User: The target is a Sel1 repeat family protein from Acinetobacter, and the binder is a nanobody. Residues are numbered sequentially along each chain as shown.
Target sequence: MAFAINDLDTGLKAYYQKNYKVAFDSFEKSAKAGYSFSQNEYGLLFAEGLGVEQDYYKAYAWISVAAETENDQAIKNLKNFTQIFNIQEMKKAKELANQYKTLYLK
Starting nanobody: QVQLQESGGGLVQAGGSLRLSCAASGSTFNILSMGWYRQAPGKEREFVAAIFIGGSTLYADSVKGRFTISRDNAKNTVYLQMNSLKPEDTAVYYCAVIKTLPLGLAYWGQGTQVTVSS

The predicted pose of the binder on its target:
Amino acid sequence: MAFAINDLDTGLKAYYQKNYKVAFDSFEKSAKAGYSFSQNEYGLLFAEGLGVEQDYYKAYAWISVAAETENDQAIKNLKNFTQIFNIQEMKKAKELANQYKTLYLK
Amino acid sequence: QVQLQESGGGLVQAGGSLRLSCAASGSTFNILSMGWYRQAPGKEREFVAAIFIGGSTLYADSVKGRFTISRDNAKNTVYLQMNSLKPEDTAVYYCAVIKTLPLGLAYWGQGTQVTVSS
């Protein structure tokens, strides 16, 4: 908990300073440690292509992990993907999300 | 939705001090940062200071060493202690709360006027 929140804060400060590579690295570390706030923000970096090549599937998958622990912002963000994905893309996104839940849901 | 109530603005002589307060109410879960922005007449709104969920802080270069941001988590309240005020600090100060990035999902207060006379 304490270490994951420090990496989240580092990522947030970096994001404010538009240092997206540092934000990406910091959010990744905290997200993989199981911190849902960081999982949501990390997923949003993939959605926007900030500090990383844009990837809506990875975005959906990370935000899905955050939503499993009732992060209310992650739950809202998932709904936005119904406007991005068609039916086949949504199926693929859910498959990746299930893999991420196996790997990163603590 | 988050609702923000600012207070503490006013008229002060250069070199003086003011303490701004902003109380957040409503849906205050999942707040990543609380902070202050300001807008002087004819200028774009600019960042002043932020305090993040883990307690770390960030300041605009123009206020470093003079302004201190803090928060009371029990009251969901953020404070801005403004010392050594200059006429250039004259602006409407807005409290902001951010629940997610990108910053387009920020919640804003109505603003409080700070006027610094020479």
No experiment stands behind any of this: the structures are computed, and each effect is called from how a structure prediction model rates the interface. Trial 1 puts threonine in place of Gly104, in CDR3, the third of the nanobody's three variable loops. What does Gly104 do beforehand, and how does the mutation fare?

Reply: In the starting model, Gly104 has no steady contact with the target. The mutation nevertheless ranks far worse, so the starting design remains the best design so far. The model no longer settles on a bound arrangement it trusts, which leaves no new contacts to read. Threonine is bulkier than glycine and restricts the backbone more, which may disturb the loop, but the contacts themselves don't explain so large a drop.

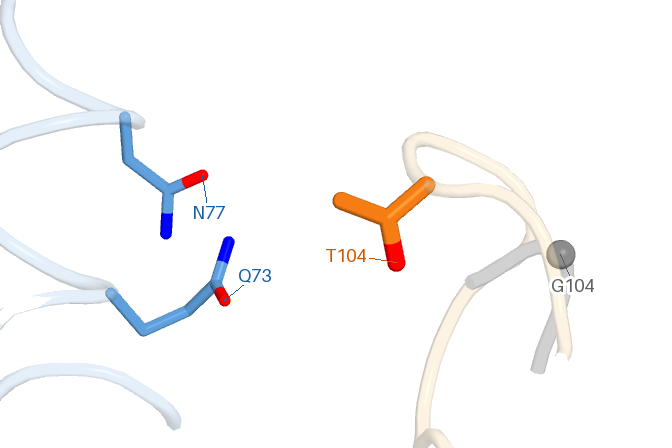
Threonine in place of the nanobody's Gly104, laid onto the earlier design's pose, with the old residue in gray, the new side chain in orange and the target's Gln73 and Asn77 in blue. Throughout, dashed lines are the polar contacts of just the one model drawn; some don't hold up in repeat predictions, and the text doesn't count them.

User: Trial 2 keeps that threonine at 104 and adds isoleucine in place of Thr28, in CDR1. Does Thr28 touch the target?

Reply: Not steadily, and neither does Gly104. The pair ranks far worse than the starting design, which stays the best. Again the predicted complex loses its definition. Isoleucine swaps a polar side chain for a greasy one, but with two mutations made together, this trial can't say how much each contributes.

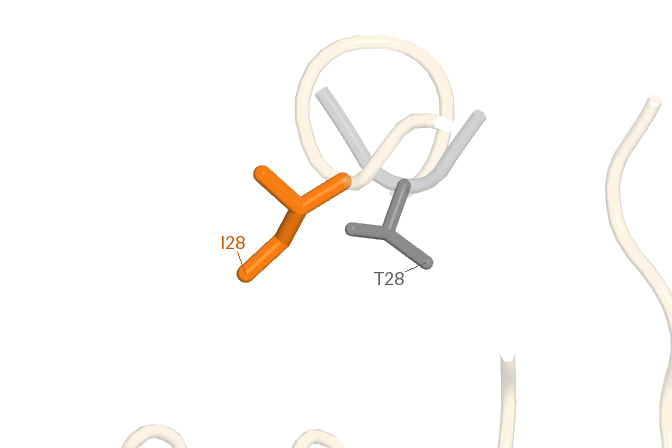
Isoleucine in place of the nanobody's Thr28, laid onto the earlier design's pose, where no target residue is close enough to be drawn.

User: Then trial 3 isolates one of them: isoleucine in place of Thr28, with Gly104 left alone.

Reply: This single mutation also ranks far worse, and the starting design is still the one to beat. No trustworthy placement on the target emerges. So isoleucine at 28 is enough to cause the loss without any help from position 104. One possible reason is the loss of a polar group in CDR1, though Thr28 had no steady contact to lose, so the interface offers no direct explanation.

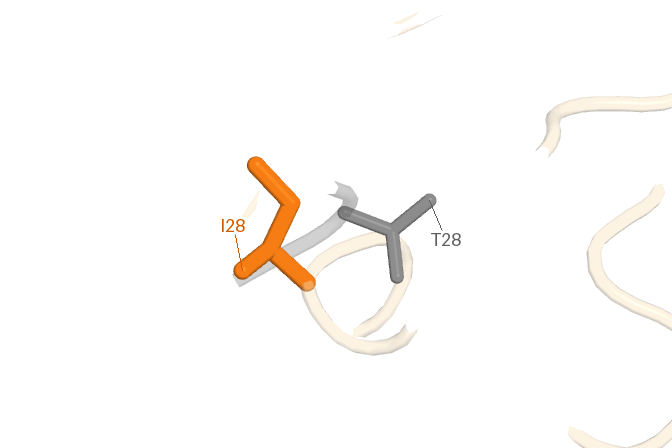
Isoleucine in place of the nanobody's Thr28 as a single mutation, laid onto the earlier design's pose, with no target residue near enough to be drawn.

User: Trial 4 combines isoleucine in place of Thr28 with asparagine in place of Leu105. Leu105 is in CDR3 and makes only marginal contact with the target's Gln73. Where does that land?

Reply: Far worse than the starting design, which is kept. The model can't place this variant with any confidence either. The isoleucine alone already has that effect, so the trial says little about asparagine at 105, which could be harmful, neutral or even mildly helpful here.

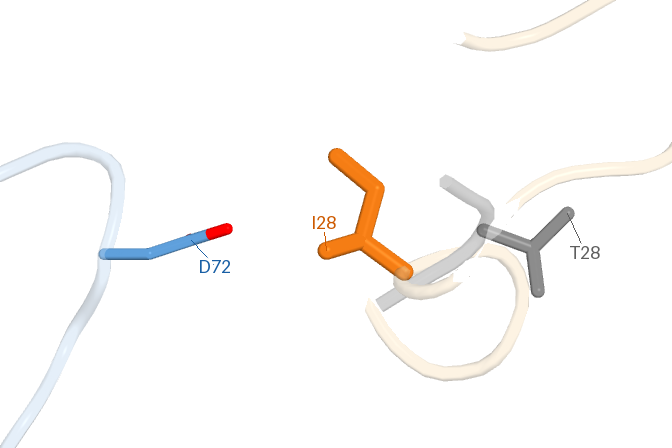
Isoleucine in place of the nanobody's Thr28, laid onto the earlier design's pose, with the target's Asp72 drawn.

User: Trial 5 moves to CDR2: methionine in place of Gly55 and arginine in place of Ser56. What do those two residues hold?

Reply: Both hold the target's Asp9, a helix residue. Gly55 hydrogen-bonds to it through its backbone. Ser56 does so through both its backbone and its side chain, and also packs against it. With both replaced, the design ranks far worse and is dropped. The bound arrangement becomes too uncertain to interpret. A likely reason is size: two small residues beside Asp9 become two long ones. Which of them matters more is not separable here.

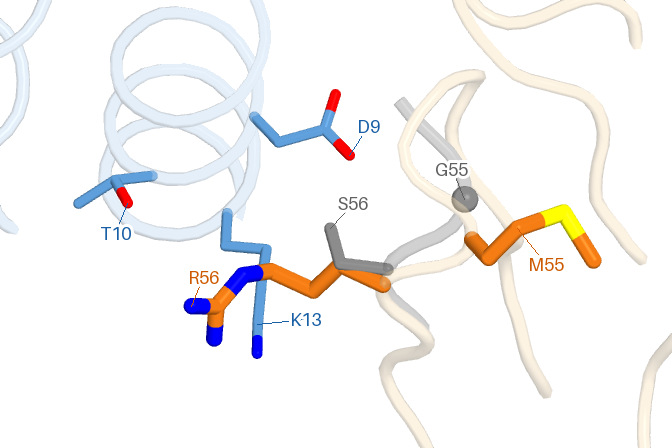
Arginine in place of Ser56 and methionine in place of Gly55 on the nanobody, laid onto the earlier design's pose, near the target's Asp9, Thr10 and Lys13.

User: Trial 6 puts phenylalanine in place of Leu32 in CDR1 and serine in place of Gly54 in CDR2.

Reply: Leu32 packs against the target's Leu12, Phe37 and Glu41, while Gly54 gives another backbone hydrogen bond to Asp9. The double mutant ranks far worse, leaving the starting design in place. No dependable interface is predicted. Both new side chains are larger than the ones they replace, so crowding is a reasonable guess, but the blame can't be divided between them.

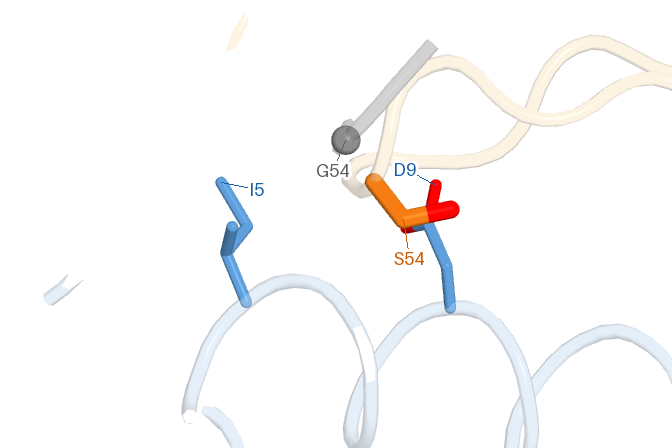
Serine in place of the nanobody's Gly54, laid onto the earlier design's pose, with the target's Ile5 and Asp9 drawn.

User: In trial 7, Gly54 becomes threonine, and methionine goes in place of Leu101. What is Leu101's role?

Reply: It is a CDR3 residue that packs against the target's Leu12 and Tyr15, and its backbone hydrogen-bonds to Glu41. This combination ranks far worse too, and the best design so far does not change. The model loses track of how the two proteins fit together. Methionine is still hydrophobic, so polarity is not the obvious problem at 101. Added bulk at 54 may be, as it may have been with serine, yet neither change at 54 was tried alone.

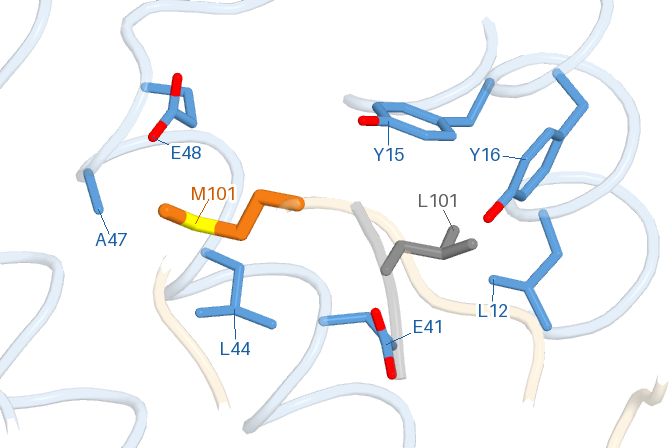
Methionine in place of the nanobody's Leu101, with the target's Leu12, Tyr15, Tyr16, Glu41, Leu44, Ala47 and Glu48 drawn.

User: Trial 8 tests asparagine in place of Leu105 by itself. The leucine has only that marginal contact with Gln73.

Reply: Alone, it still ranks far worse than the starting design, which carries on. The predicted pose falls apart here as well. So each half of trial 4 is enough to cause the loss by itself. Asparagine is polar where leucine is greasy, but so slight a contact with the target can't account for the size of the effect.

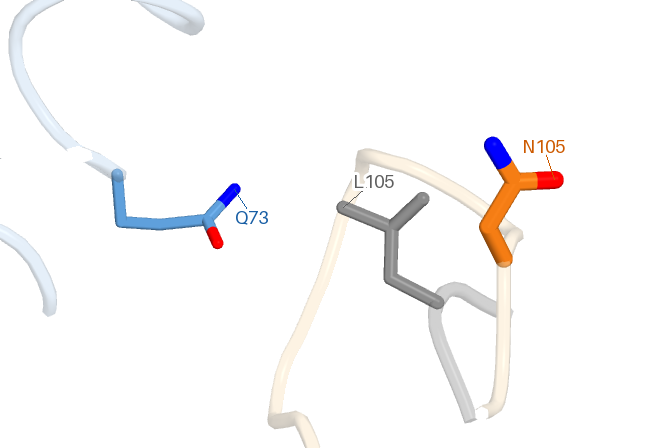
Asparagine in place of the nanobody's Leu105, with the target's Gln73 drawn.

User: Trial 9 is a subtle one: serine in place of Thr100, whose side chain hydrogen-bonds to the target's Glu41. Serine keeps the hydroxyl and loses a methyl group.

Reply: Even so, it ranks far worse, and the starting design is retained. No reliable contacts remain to compare. Since serine could in principle make the same hydrogen bond, the missing methyl is the plain chemical difference. Whether that is the real cause is uncertain.

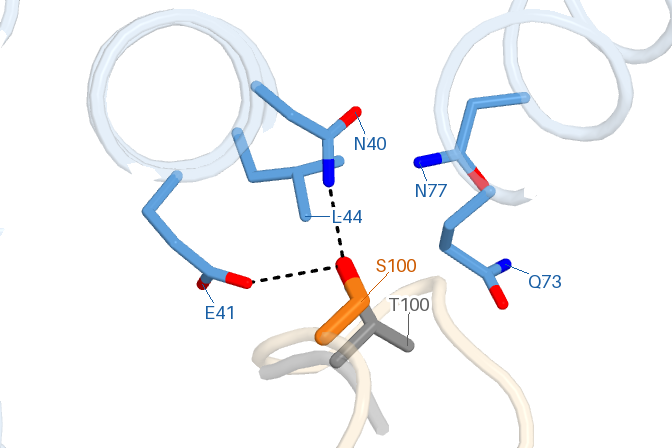
Serine in place of the nanobody's Thr100, with the target's Asn40, Glu41, Leu44, Gln73 and Asn77 drawn.

User: Trial 10 puts valine in place of Leu32 and tryptophan in place of Leu58. Leu32 packs against Leu12, Phe37 and Glu41. And Leu58?

Reply: Leu58, in CDR2, packs against the target's Tyr16 and Gln17. The pair ranks far worse, so nothing is carried forward. Once more the model finds no binding arrangement it can stand behind. Valine is smaller than leucine and tryptophan much larger, so the fit could suffer at either place, or both. The trial doesn't tell them apart.

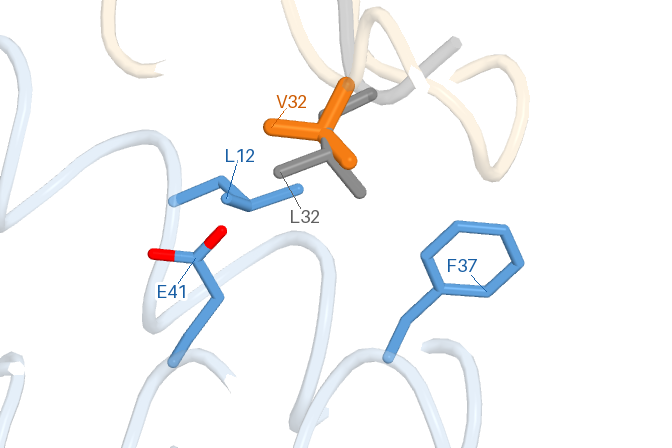
Valine in place of the nanobody's Leu32, with the target's Leu12, Phe37 and Glu41 drawn.

User: Trial 11 is serine in place of Phe29, in CDR1. Phe29 packs against the target's Phe37, so a large aromatic side chain gives way to a small polar one. What happens?

Reply: It ranks far better and becomes the best design so far. Ser29 itself has only a glancing contact with the target's Asp72, and the packing against Phe37 from this position is gone. The gains are in CDR2: Ala50 now packs against Tyr16, Phe52 against Asp9, and Leu58 against Lys13. That broader CDR2 contact may be part of the reason. Why removing Phe29 brings it about is not something the contacts show.

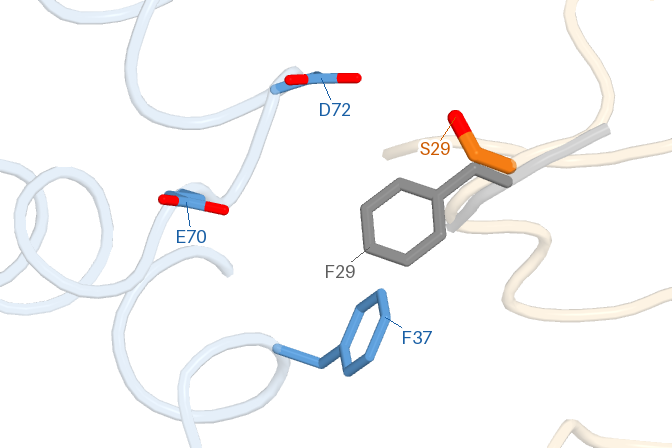
Serine in place of the nanobody's Phe29, with the target's Phe37, Glu70 and Asp72 drawn.

User: Trial 12 returns to threonine in place of Gly104, now on top of Ser29. The glycine still has no steady contact with the target. Same result as in trial 1?

Reply: No. This time it ranks about the same as the best design so far, which therefore stays as it is, with Gly104. The predicted complex holds together, and Thr104 makes no steady contact either, which fits a neutral result. The same mutation that cost the starting design its pose is tolerated once residue 29 is serine, so the earlier loss probably reflects how precarious the starting model was, more than a basic fault in threonine.

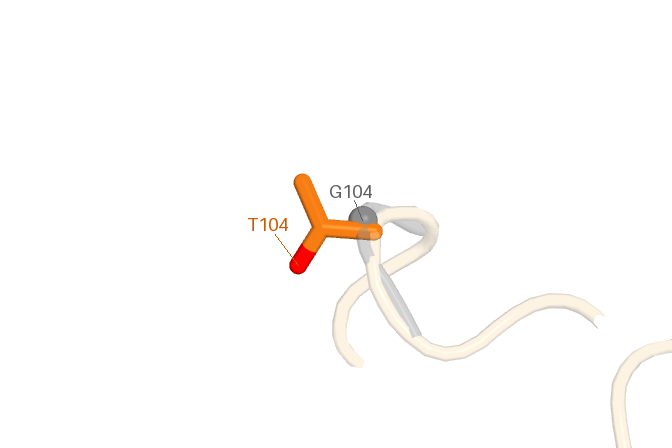
Threonine in place of the nanobody's Gly104, with no target residue close enough to be drawn.

User: Trial 13 adds both threonine in place of Gly104 and asparagine in place of Leu105 to the Ser29 design. In that design, neither old residue touches the target steadily.

Reply: Together they rank better, and this becomes the best design so far, carrying Ser29, Thr104 and Asn105. Neither new side chain has a steady contact of its own. The recorded gain is nearby in CDR3, where Thr100 adds a hydrogen bond to the target's Asn40. Threonine at 104 is neutral alone on this background, so the improvement depends on Asn105, either by itself or in partnership with Thr104. An indirect effect on the loop is plausible, but unproven.

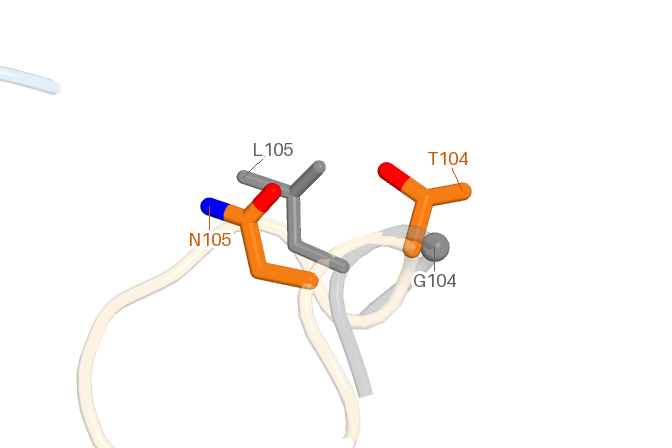
Threonine in place of Gly104 and asparagine in place of Leu105 on the nanobody, with no target residue close enough to be drawn.

User: Trial 14 puts asparagine in place of Leu103, the CDR3 residue that packs against the target's Tyr15 and Tyr16.

Reply: The outcome is about level, so Leu103 is kept. Asn103 still packs against Tyr16 but gives up Tyr15, while the neighboring Pro102 picks up packing against Tyr15. That exchange probably explains why so little changes: a hydrophobic contact lost by one residue is largely replaced by the next.

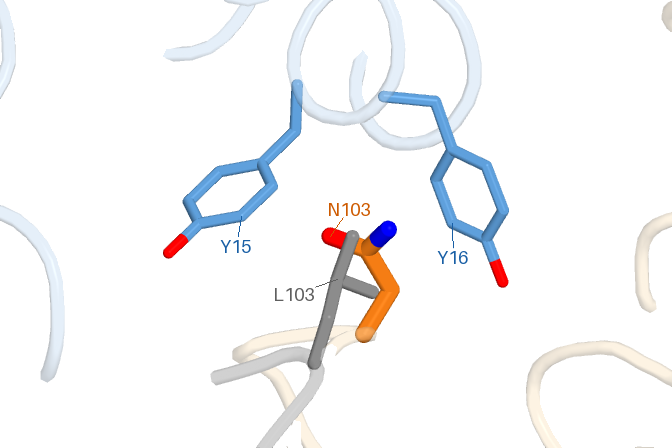
Asparagine in place of the nanobody's Leu103, with the target's Tyr15 and Tyr16 drawn.

User: Trial 15 tries arginine in place of Ser56 without the methionine at 55. Ser56 still bonds to Asp9 through backbone and side chain, and packs against it.

Reply: It ranks worse, and Ser56 stays. Arg56 keeps the backbone hydrogen bond and the packing but loses the side-chain hydrogen bond to Asp9, and Thr57 next door loses its backbone hydrogen bond to Lys13. Arginine's positive charge might be expected to suit Asp9, yet no salt bridge appears. Its bulk, and its like charge near Lys13, are the probable drawbacks.

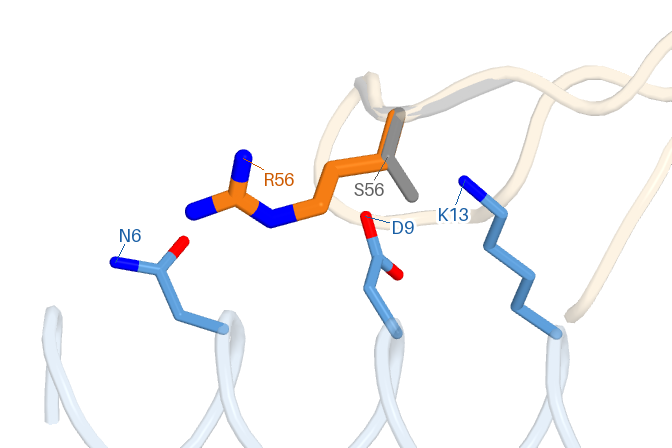
Arginine in place of the nanobody's Ser56, with the target's Asn6, Asp9 and Lys13 drawn.

User: Trial 16 pairs aspartate in place of Gly55 with serine in place of Leu103. Gly55 offers its backbone to Asp9, and Leu103 packs against Tyr15 and Tyr16.

Reply: This pair ranks worse, and the best design so far is unchanged. Asp55 keeps the backbone hydrogen bond, but Ser103 has no steady contact with the target, and Phe52 no longer packs against Asp9. Placing one negative charge near another is unfavorable, and serine is too small and polar to replace leucine's packing. Either could be responsible, since the two were not tested separately.

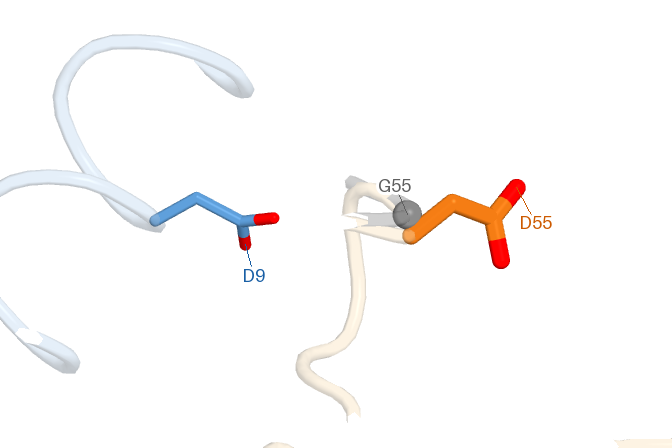
Aspartate in place of the nanobody's Gly55, with the target's Asp9 drawn.

User: Trial 17 puts aspartate in place of Ser56, the serine with the double hold on Asp9. Does the negative charge hurt?

Reply: Not noticeably: it ranks about the same, and Ser56 is retained. Asp56 keeps the backbone hydrogen bond and the packing against Asp9, loses the side-chain hydrogen bond, and gains a salt bridge with the target's Lys13. The attraction to Lys13 probably offsets the lost bond and the nearness of another acid.

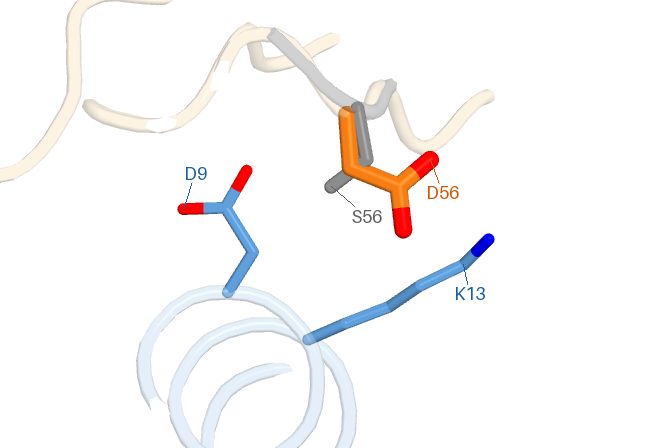
Aspartate in place of the nanobody's Ser56, with the target's Asp9 and Lys13 drawn.

User: Which design is the overall best, then?

Reply: The one from trial 13, with serine at 29, threonine at 104 and asparagine at 105. It ranks far better than the starting design, and its predicted interface is confident. Whether it really binds is unknown.
Final nanobody: QVQLQESGGGLVQAGGSLRLSCAASGSTSNILSMGWYRQAPGKEREFVAAIFIGGSTLYADSVKGRFTISRDNAKNTVYLQMNSLKPEDTAVYYCAVIKTLPLTNAYWGQGTQVTVSS

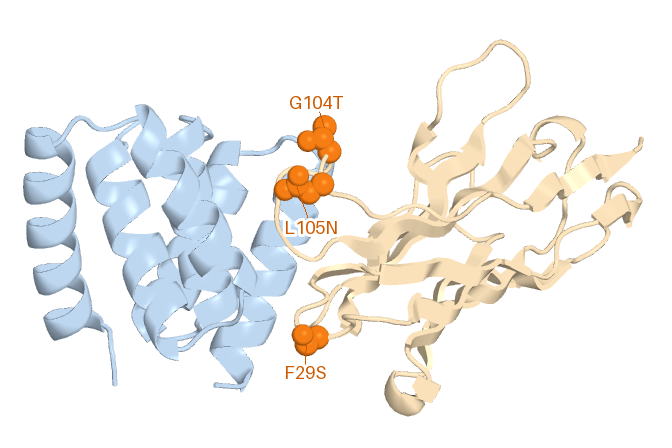
The whole final complex, with the target in pale blue, the nanobody in pale orange, and the side chains that differ from the start as orange spheres.

User: What does this target want from a binder?

Reply: The predictions favor a greasy surface edged with well-placed polar contacts. On the nanobody, Leu32, Phe52, Ile53, Leu58, Leu101 and Leu103 supply hydrophobic packing against a helical patch that includes the target's Leu8, Leu12, Tyr15, Tyr16 and Phe37. Leu103 has some slack, since asparagine there is about as good. Changes at 32, 58 and 101 were tried only in pairs, so the case for those exact leucines is suggestive.

Around the target's Asp9, the predictions favor a compact CDR2 turn. Gly54, Gly55 and Ser56 all reach it through their backbones. Position 56 suits a small polar residue: serine or aspartate serves, while arginine ranks worse. Every larger residue at 54 or 55 came with a loss, but always alongside another mutation.

In CDR3, Thr100 is worth keeping for its hydrogen bonds to Glu41 and Asn40. At 29, serine is strongly preferred over phenylalanine, a reminder that a visible aromatic contact is not always an asset. Threonine at 104 with asparagine at 105 helps without touching the target directly.

What to avoid, on these predictions, is bulk near Asp9, arginine at 56, and isoleucine at 28. That last warning, like the one against serine at 100, comes only from the fragile starting design. Threonine at 104 failed there too and was later tolerated, so both deserve a retest on the final design.